The problem here is to hold a surface that is both greasy and strongly charged. The target is a GIY-YIG domain-containing protein from bacteria, a member of a family best known for DNA-cutting enzymes. The binder is a nanobody, which grips mainly through three loops, CDR1, CDR2 and CDR3. Both chains are numbered sequentially from their first residue.

Target sequence: MFTVYVLKSLKNEKRYIGYTSKKLDIRLAEHNSGNSSWTRNNGPFQFVYQEEYQTKTEAIKREKFLKSGQGRKFLDQILKK

Starting nanobody: QVQLQESGGGLVQAGGSLRLSCAGSGRIDSSFILAWFRQAPGKEREFVSSISWSGRTIVYRDSVKGRFTIARDNAANAVYLQMNSLKPEDTAVYYCAAQDFDREKTYWGQGTQVTVSS

A model of the two together, with the target as the first chain:
């Protein structure tokens, strides 16, 4: 089981899009631990969206789509009030 | 090429129900998300609901959550939207969309009018 997820920076509203086979609470904690310069500079994060897929290939393709212009429009729509 | 045709729209009193259907032709497979959008006059098209191929991921716009239910029938290349407890603010043209995330393309139907009178 793979989860494609979207995080939102509480500092600057930037979005992070990734996928994981881990539980999301564990993955969110990793992002909020500041292990990279990007997460240190842009954290902390909150979880705002997820999709579940049975295969890694599906998750990778979906992650790529969500990072595209069409994916950005889609996320803008579903994350509006 | 994917083609989509909506049906089931109409005029209904507030509090009533409608069921929208969307029939797809062409190849729709596991790389697709099926969705409903709507557009009221003078407004931008807005997201209503989506469902993944497996049905495991379902998303609703907050204002319709608990009132609308999306479902899909993969054998029939169809997606449905059951709309209960309809409100005048739900009045719009409803569009079916098929989002092919492998080819990075979105296909749109022509729309069906839903009108909710008070």
């Amino acid at each position: 089981m793979f989860t494609v997820y979207v995080l939102k920076s509480l500092k600057n509203e930037k979005r992070y899009i990734g996928y994981t086979s881990k539980k999301l609470d564990i993955r969110l904690a990793e992002h909020n631990s500041g292990n990279s310069s990007w997460t240190r500079n842009n954290g902390p994060f909150q979880f705002v969206y997820q999709e579940e897929y049975q295969t890694k290939t599906e998750a990778i393709k979906r992650e790529k789509f969500l990072k595209s212009g069409q994916g950005r429009k889609f996320l803008d729509q579903i994350l509006k009030k | 090429q994917v083609q989509l045709q909506e049906s089931g729209g109409g005029l209904v009193q507030a509090g009533g129900s409608l069921r929208l259907s969307c029939a797809g032709s062409g190849r729709i497979d596991s790389s697709f998300i099926l969705a409903w959008f709507r557009q009221a006059p003078g407004k931008e098209r807005e997201f209503v609901s989506s469902i993944s191929w497996s049905g495991r991921t379902i998303v609703y716009r907050d204002s319709v959550k608990g009132r609308f239910t999306i479902a899909r029938d993969n054998a029939a290349n169809a997606v449905y939207l059951q709309m209960n407890s309809l409100k005048p603010e739900d009045t719009a043209v409803y569009y079916c969309a098929a989002q092919d995330f492998d080819r990075e393309k979105t296909y749109w139907g022509q729309g069906t009018q839903v009108t909710v009178s008070s």

On the target's helices, Lys61, Arg62 and Lys64 crowd around the ring of Phe65, with Phe74 and Ile78 further along. On the neighboring strands, Glu51 and Glu52 carry the opposite charge, beside Tyr49 and Tyr53. A binder therefore has to cover aromatic rings while answering positive charge in one place and negative charge in another.

The starting nanobody does this mostly with CDR3. Its Phe101 lies against target Tyr53, Lys61, Arg62 and Phe65, while Asp102 and Glu104 form salt bridges with Lys61 and Lys64. In CDR2, Thr57 hydrogen-bonds to the backbone of target Glu52. Every effect reported below rests on a structure prediction model's score for the interface; the structures are computed as well, and nothing has been measured.

Each step tries its replacements on the working design, the best version so far. F101G, for example, means that Phe101 becomes Gly.

The first step is S30E/T57A, one replacement in CDR1 and one in CDR2. The pair is computed to be unfavorable, so the working design stays as it is. Ser30 had only a glancing contact with target Glu58, whereas Thr57 packed against Glu51 and bonded to the Glu52 backbone. The model settles on no reliable placement for the variant. A likely reason is that Glu30 brings negative charge toward Glu58 while Ala57 has no hydroxyl to keep the hydrogen bond.

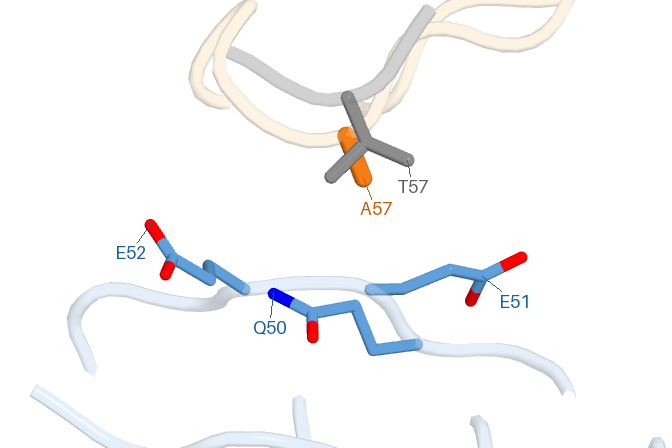
Close-up of T57A near target Gln50, Glu51 and Glu52, with the old side chain gray, the new one orange and the target's residues blue. Each close-up shows one of several predicted models, with close polar atoms joined by dashes; some don't hold up in repeat predictions, and the text doesn't count them.

Next comes F101G/D102E, two neighbors in CDR3. This version is less likely to bind, by the model, and is not kept. Phe101 had covered Tyr53, Lys61, Arg62 and Phe65, and Asp102 had paired with Lys61. The new contacts cannot be read with confidence. Glycine has no side chain to cover the target's rings, which may account for much of the loss, since Glu102 at least keeps the negative charge.

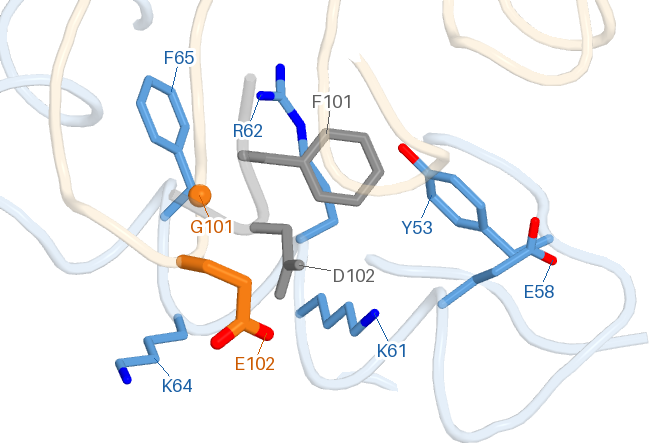
Close-up of F101G and D102E near target Tyr53, Glu58, Lys61, Arg62, Lys64 and Phe65.

The third step, E104Q/K105H, stays in CDR3. Predicted binding is essentially unchanged, and the working design stands. Glu104 gives up its salt bridge with Lys64, but Gln104 still packs on Lys64 and Phe65 and its side chain hydrogen-bonds to the backbone of Lys61 and Phe65. Residue 105 touches the target only lightly in either form. The new polar contacts perhaps make up for the lost charge pair.

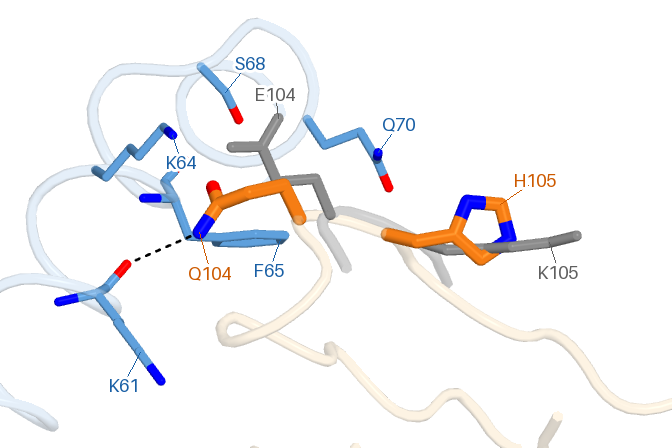
Close-up of E104Q and K105H near target Lys61, Lys64, Phe65, Ser68 and Gln70.

R56H/F101W joins a CDR2 replacement to one in CDR3. Computed binding goes down, and neither change is carried forward. Arg56 had merely brushed Met1 and Gln54, while Phe101 was a central contact. No dependable pose emerges, so the contacts do not explain the result, and the two effects cannot be separated.

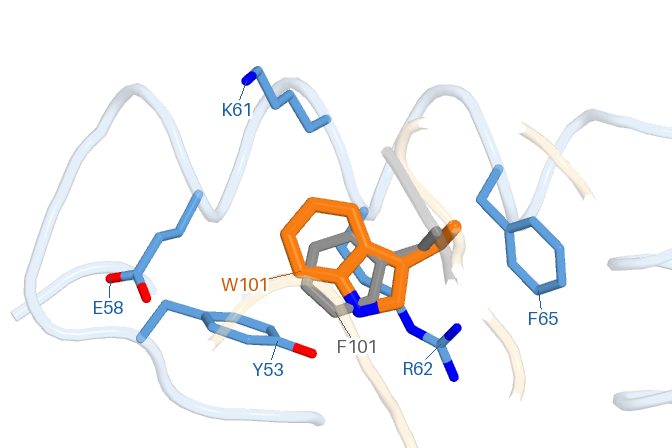
Close-up of F101W near target Tyr53, Glu58, Lys61, Arg62 and Phe65.

In S50E/T106V, the replacements fall in CDR2 and CDR3. The model rates the result as unfavorable, and the working design is retained. Ser50 had sat lightly by Phe74, and the Thr106 side chain had hydrogen-bonded to Gln70. The variant's position is uncertain. Glu50 would put a charge near a greasy ring, and Val106 cannot make a side-chain hydrogen bond, so either could contribute.

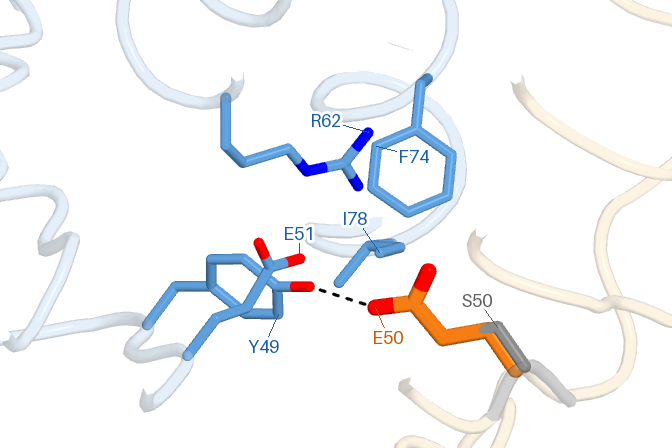
Close-up of S50E near target Tyr49, Glu51, Arg62, Phe74 and Ile78.

The following step is R56I/E104F, again pairing CDR2 with CDR3. Predicted binding is improved, and both replacements enter the working design. Ile56 now packs on Met1, Glu52 and Gln54, where Arg56 had little hold. Phe104 loses the salt bridge with Lys64 but rests on Lys64, Phe65 and Ser68, and its backbone keeps the hydrogen bond to Gln70. The Thr106 bond to Gln70 disappears. Added greasy contact probably outweighs these losses, though the share owed to each replacement is unknown.

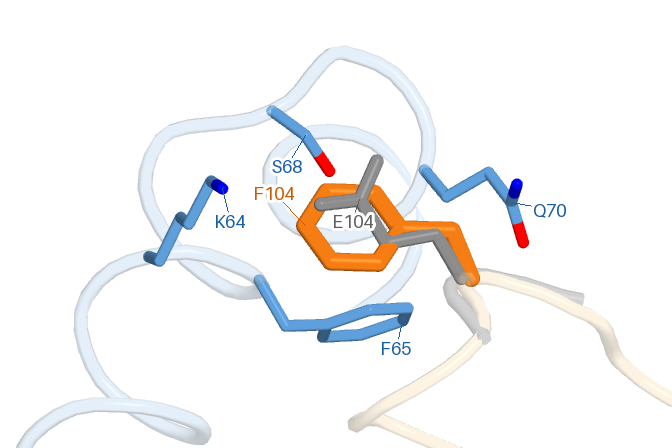
Close-up of E104F near target Lys64, Phe65, Ser68 and Gln70.

F32Y/F101W changes one aromatic residue in CDR1 and another in CDR3. The variant is less likely to bind, by the model, and is dropped. Residue 32 has no steady target contact before or after. Trp101 touches the same four residues as Phe101; Thr106 regains its bond to Gln70, but Gln99 loses its bond to Arg62. That lost bond may matter, yet the contacts alone do not fully explain the drop.

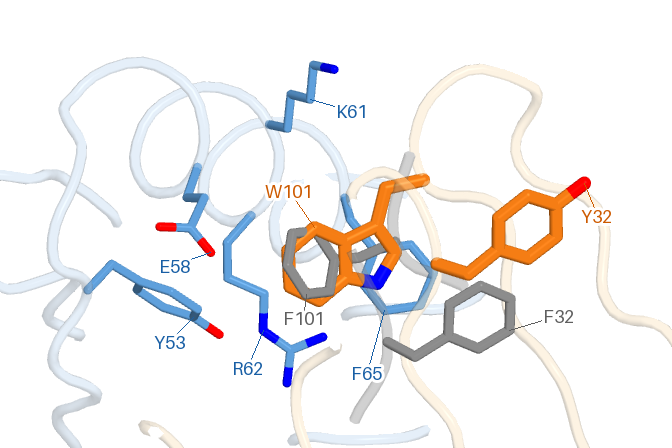
Close-up of F101W and F32Y near target Tyr53, Glu58, Lys61, Arg62 and Phe65.

With S54A/F101S, in CDR2 and CDR3, predicted binding is reduced, and the working design remains. Ser54 had only grazed Gln54 of the target, and Ala54 makes no steady contact. Ser101 hydrogen-bonds to Arg62 and still packs on Arg62 and Phe65, but contact with Tyr53 and Lys61 is gone. Ile56 also loses Met1, while Thr106 regains Gln70. Serine is probably too small to do the work of an aromatic ring here.

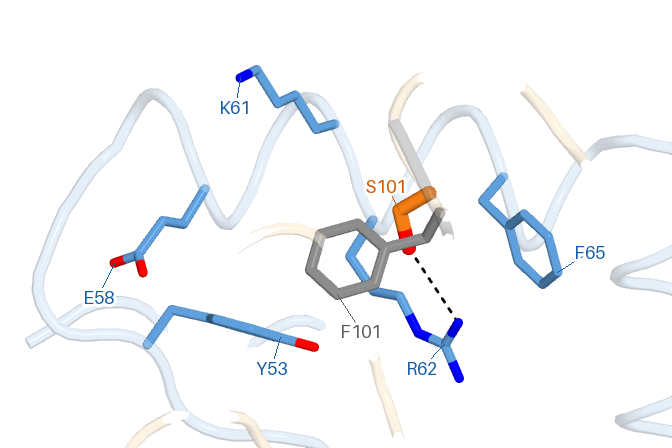
Close-up of F101S near target Tyr53, Glu58, Lys61, Arg62 and Phe65.

S31D/I33P places both replacements in CDR1. It is computed to be strongly unfavorable and is set aside. Ser31 had lain close to Lys61, and Ile33 close to Tyr53 and Arg62, both with slight contact. The modelled position is too uncertain to compare contacts. Asp31 should suit Lys61 by charge, so the suspicion falls on Pro33, whose ring restricts the backbone.

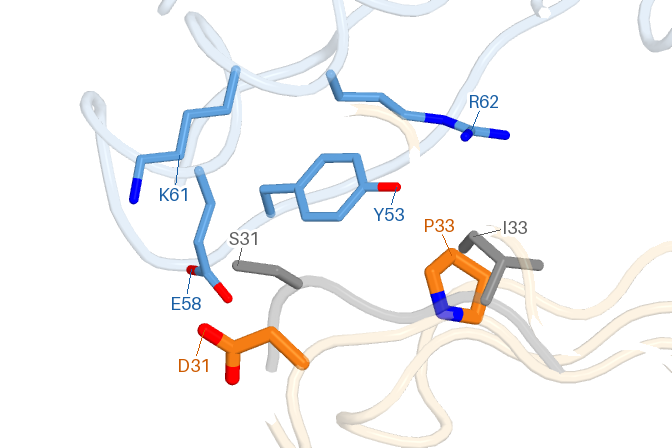
Close-up of I33P and S31D, laid onto the earlier design's pose, near target Tyr53, Glu58, Lys61 and Arg62.

S30P/D100P puts a proline in CDR1 and another in CDR3. Computed binding goes down sharply, leaving the working design unchanged. Ser30 and Asp100 had made only minor contacts, with Glu58 and Phe65 respectively, so little direct contact was at stake. No trustworthy pose results. Proline's stiffness may disturb the loops, but the two sites cannot be told apart.

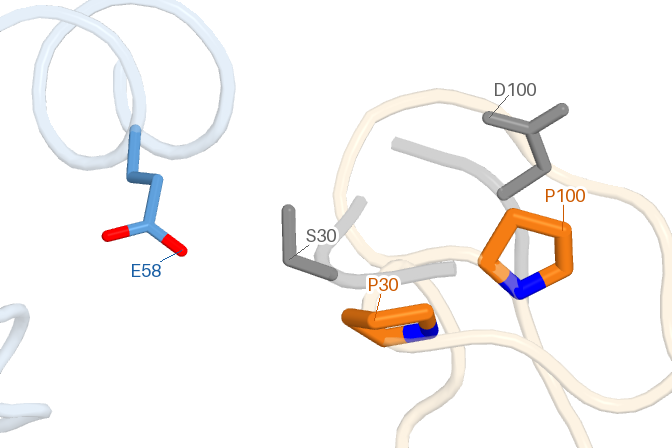
Close-up of S30P and D100P near target Glu58.

F101L/F104R alters two aromatic positions in CDR3. By the model, this version is much less likely to bind, and it goes no further. Phe101 had spanned Tyr53, Lys61, Arg62 and Phe65; Phe104 had covered Lys64, Phe65 and Ser68. Neither new side chain can be placed reliably. Leu101 lacks an aromatic ring, and Arg104 brings positive charge toward Lys64, which plausibly hurts.

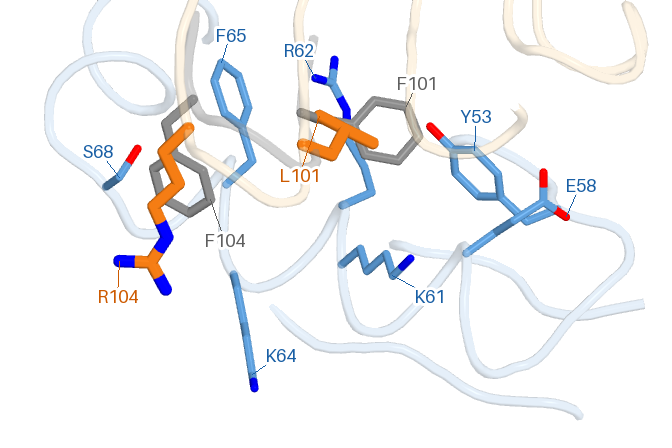
Close-up of F101L and F104R near target Tyr53, Glu58, Lys61, Arg62, Lys64, Phe65 and Ser68.

D100K/K105R concerns two CDR3 residues at the edge of the contact. The outcome is a large predicted loss, so the working design holds. Asp100 had skimmed Phe65, and Lys105 had skimmed Gln70; the variant's own contacts are unclear. K105R keeps its charge, but D100K turns negative into positive near a target surface rich in lysine and arginine, a probable source of repulsion.

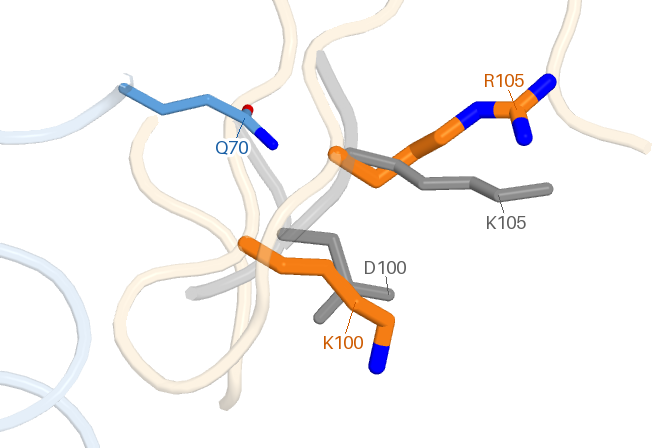
Close-up of D100K and K105R, laid onto the earlier design's pose, near target Gln70.

In D102E/F104Y, each CDR3 replacement resembles the residue it replaces. Predicted binding is about level, and the working design is kept. Glu102 preserves the packing and salt bridge with Lys61. Tyr104 still covers Phe65 and Ser68 and keeps its backbone bond to Gln70, but it loses Lys64, and Ile56 loses Met1. Conserved charge and aromaticity fit the small net effect.

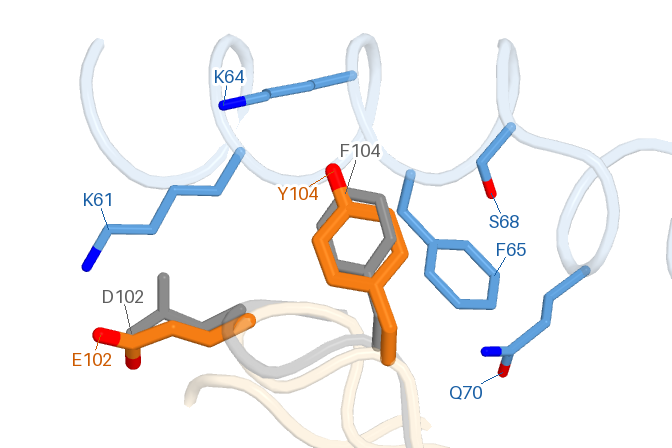
Close-up of F104Y and D102E near target Lys61, Lys64, Phe65, Ser68 and Gln70.

S30N/F101W combines CDR1 and CDR3. The model sees no real change, and neither replacement is adopted. Asn30 touches Glu58 as lightly as Ser30 did. Trp101 keeps all of Phe101's contacts and adds Glu58. Ser31 gains a hydrogen bond to Lys61 and Thr106 one to Gln70, while Phe104 loses its backbone bond to Gln70. Gains and losses may roughly cancel.

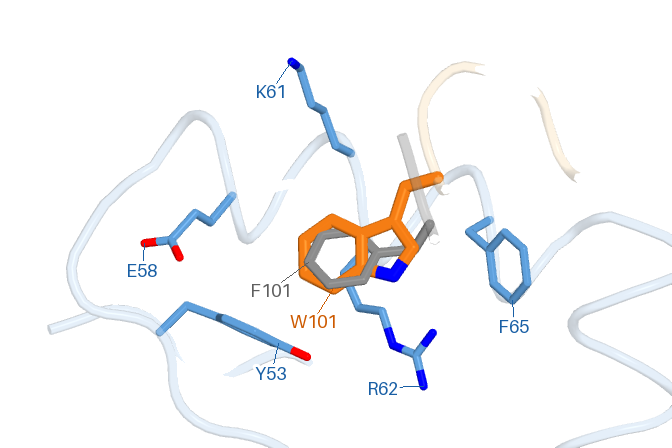
Close-up of F101W near target Tyr53, Glu58, Lys61, Arg62 and Phe65.

I33T/F101W also pairs CDR1 with CDR3. It is computed to be far more favorable, and both replacements join the working design. Thr33 has the same faint contact with Tyr53 and Arg62 as Ile33. Trp101 again reaches Glu58 as well as the four earlier residues, Ser31 bonds to Lys61, and Thr106 bonds to Gln70. Ile56 loses Glu52, and Phe104 loses its backbone bond. These contacts nearly match those of S30N/F101W, so they do not explain the large gain, nor is either replacement isolated.

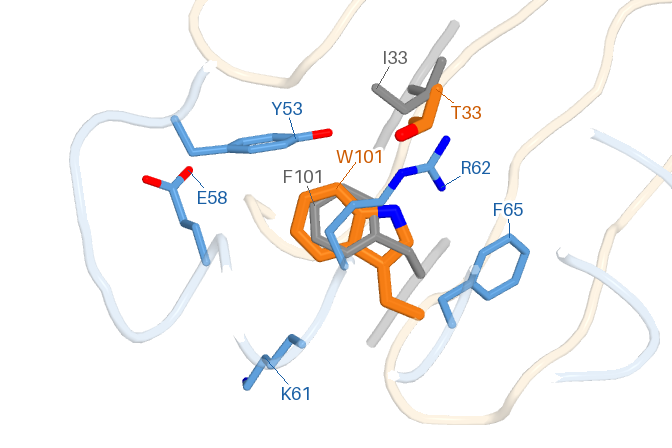
Close-up of F101W and I33T near target Tyr53, Glu58, Lys61, Arg62 and Phe65.

The last step, T57K/Q99W, returns to CDR2 and CDR3. Predicted binding is greatly reduced, and the working design stays. Thr57 had packed on Glu51 and bonded to the Glu52 backbone; Gln99 had bonded to Arg62 and packed on Phe65 and Phe74. The variant's contacts cannot be trusted. Lys57 might seem suited to the nearby glutamates, so bulk in these two places is a more likely problem than charge.

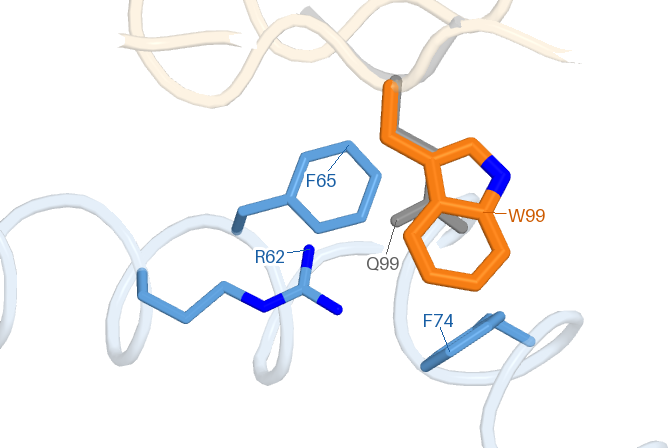
Close-up of Q99W, laid onto the earlier design's pose, near target Arg62, Phe65 and Phe74.

The overall best is therefore the nanobody carrying I33T, R56I, F101W and E104F, with a large predicted improvement over the start.

Final nanobody: QVQLQESGGGLVQAGGSLRLSCAGSGRIDSSFTLAWFRQAPGKEREFVSSISWSGITIVYRDSVKGRFTIARDNAANAVYLQMNSLKPEDTAVYYCAAQDWDRFKTYWGQGTQVTVSS

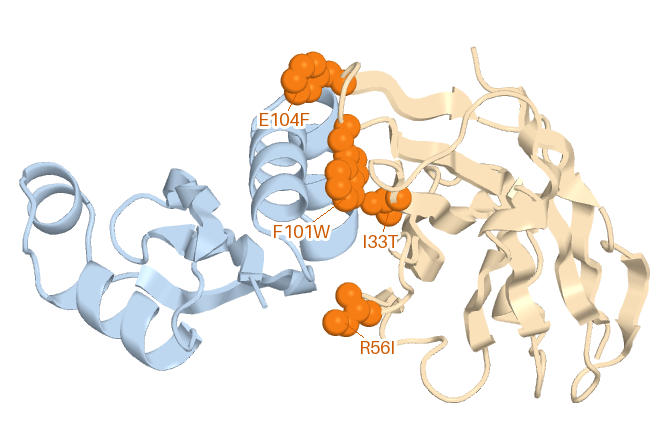
The whole final complex, with the target pale blue, the binder pale orange and the side chains that differ from the start shown as orange spheres.

What this target wants, as far as the predictions show, is a broad aromatic surface in CDR3 with charge placed carefully around it. Position 101 is central. Gly, Ser and Leu all appear in weaker variants, while Trp ranges from unfavorable to highly favorable depending on its partner, so it is best tried together with Thr33. Position 104 favors an aromatic residue over Lys64, Phe65 and Ser68: Phe came in with a gain and Tyr held level, whereas Arg appeared in a large loss.

Position 102 needs a negative charge for Lys61, and Asp or Glu can supply it. In CDR2, Thr57 is worth keeping for its packing on Glu51 and its bond to the Glu52 backbone, and a greasy residue at 56 can reach Met1. Gln99 links Arg62 to the two phenylalanines. Framework Phe47 adds packing on Phe74 and Ile78, though no replacement tested it.

The predictions advise against added positive charge at 100 or 104, small side chains at 101, and proline at the CDR1 and CDR3 positions where it was tried. Because every step changed two residues at once, these remain leanings, and single replacements would be the way to sharpen them.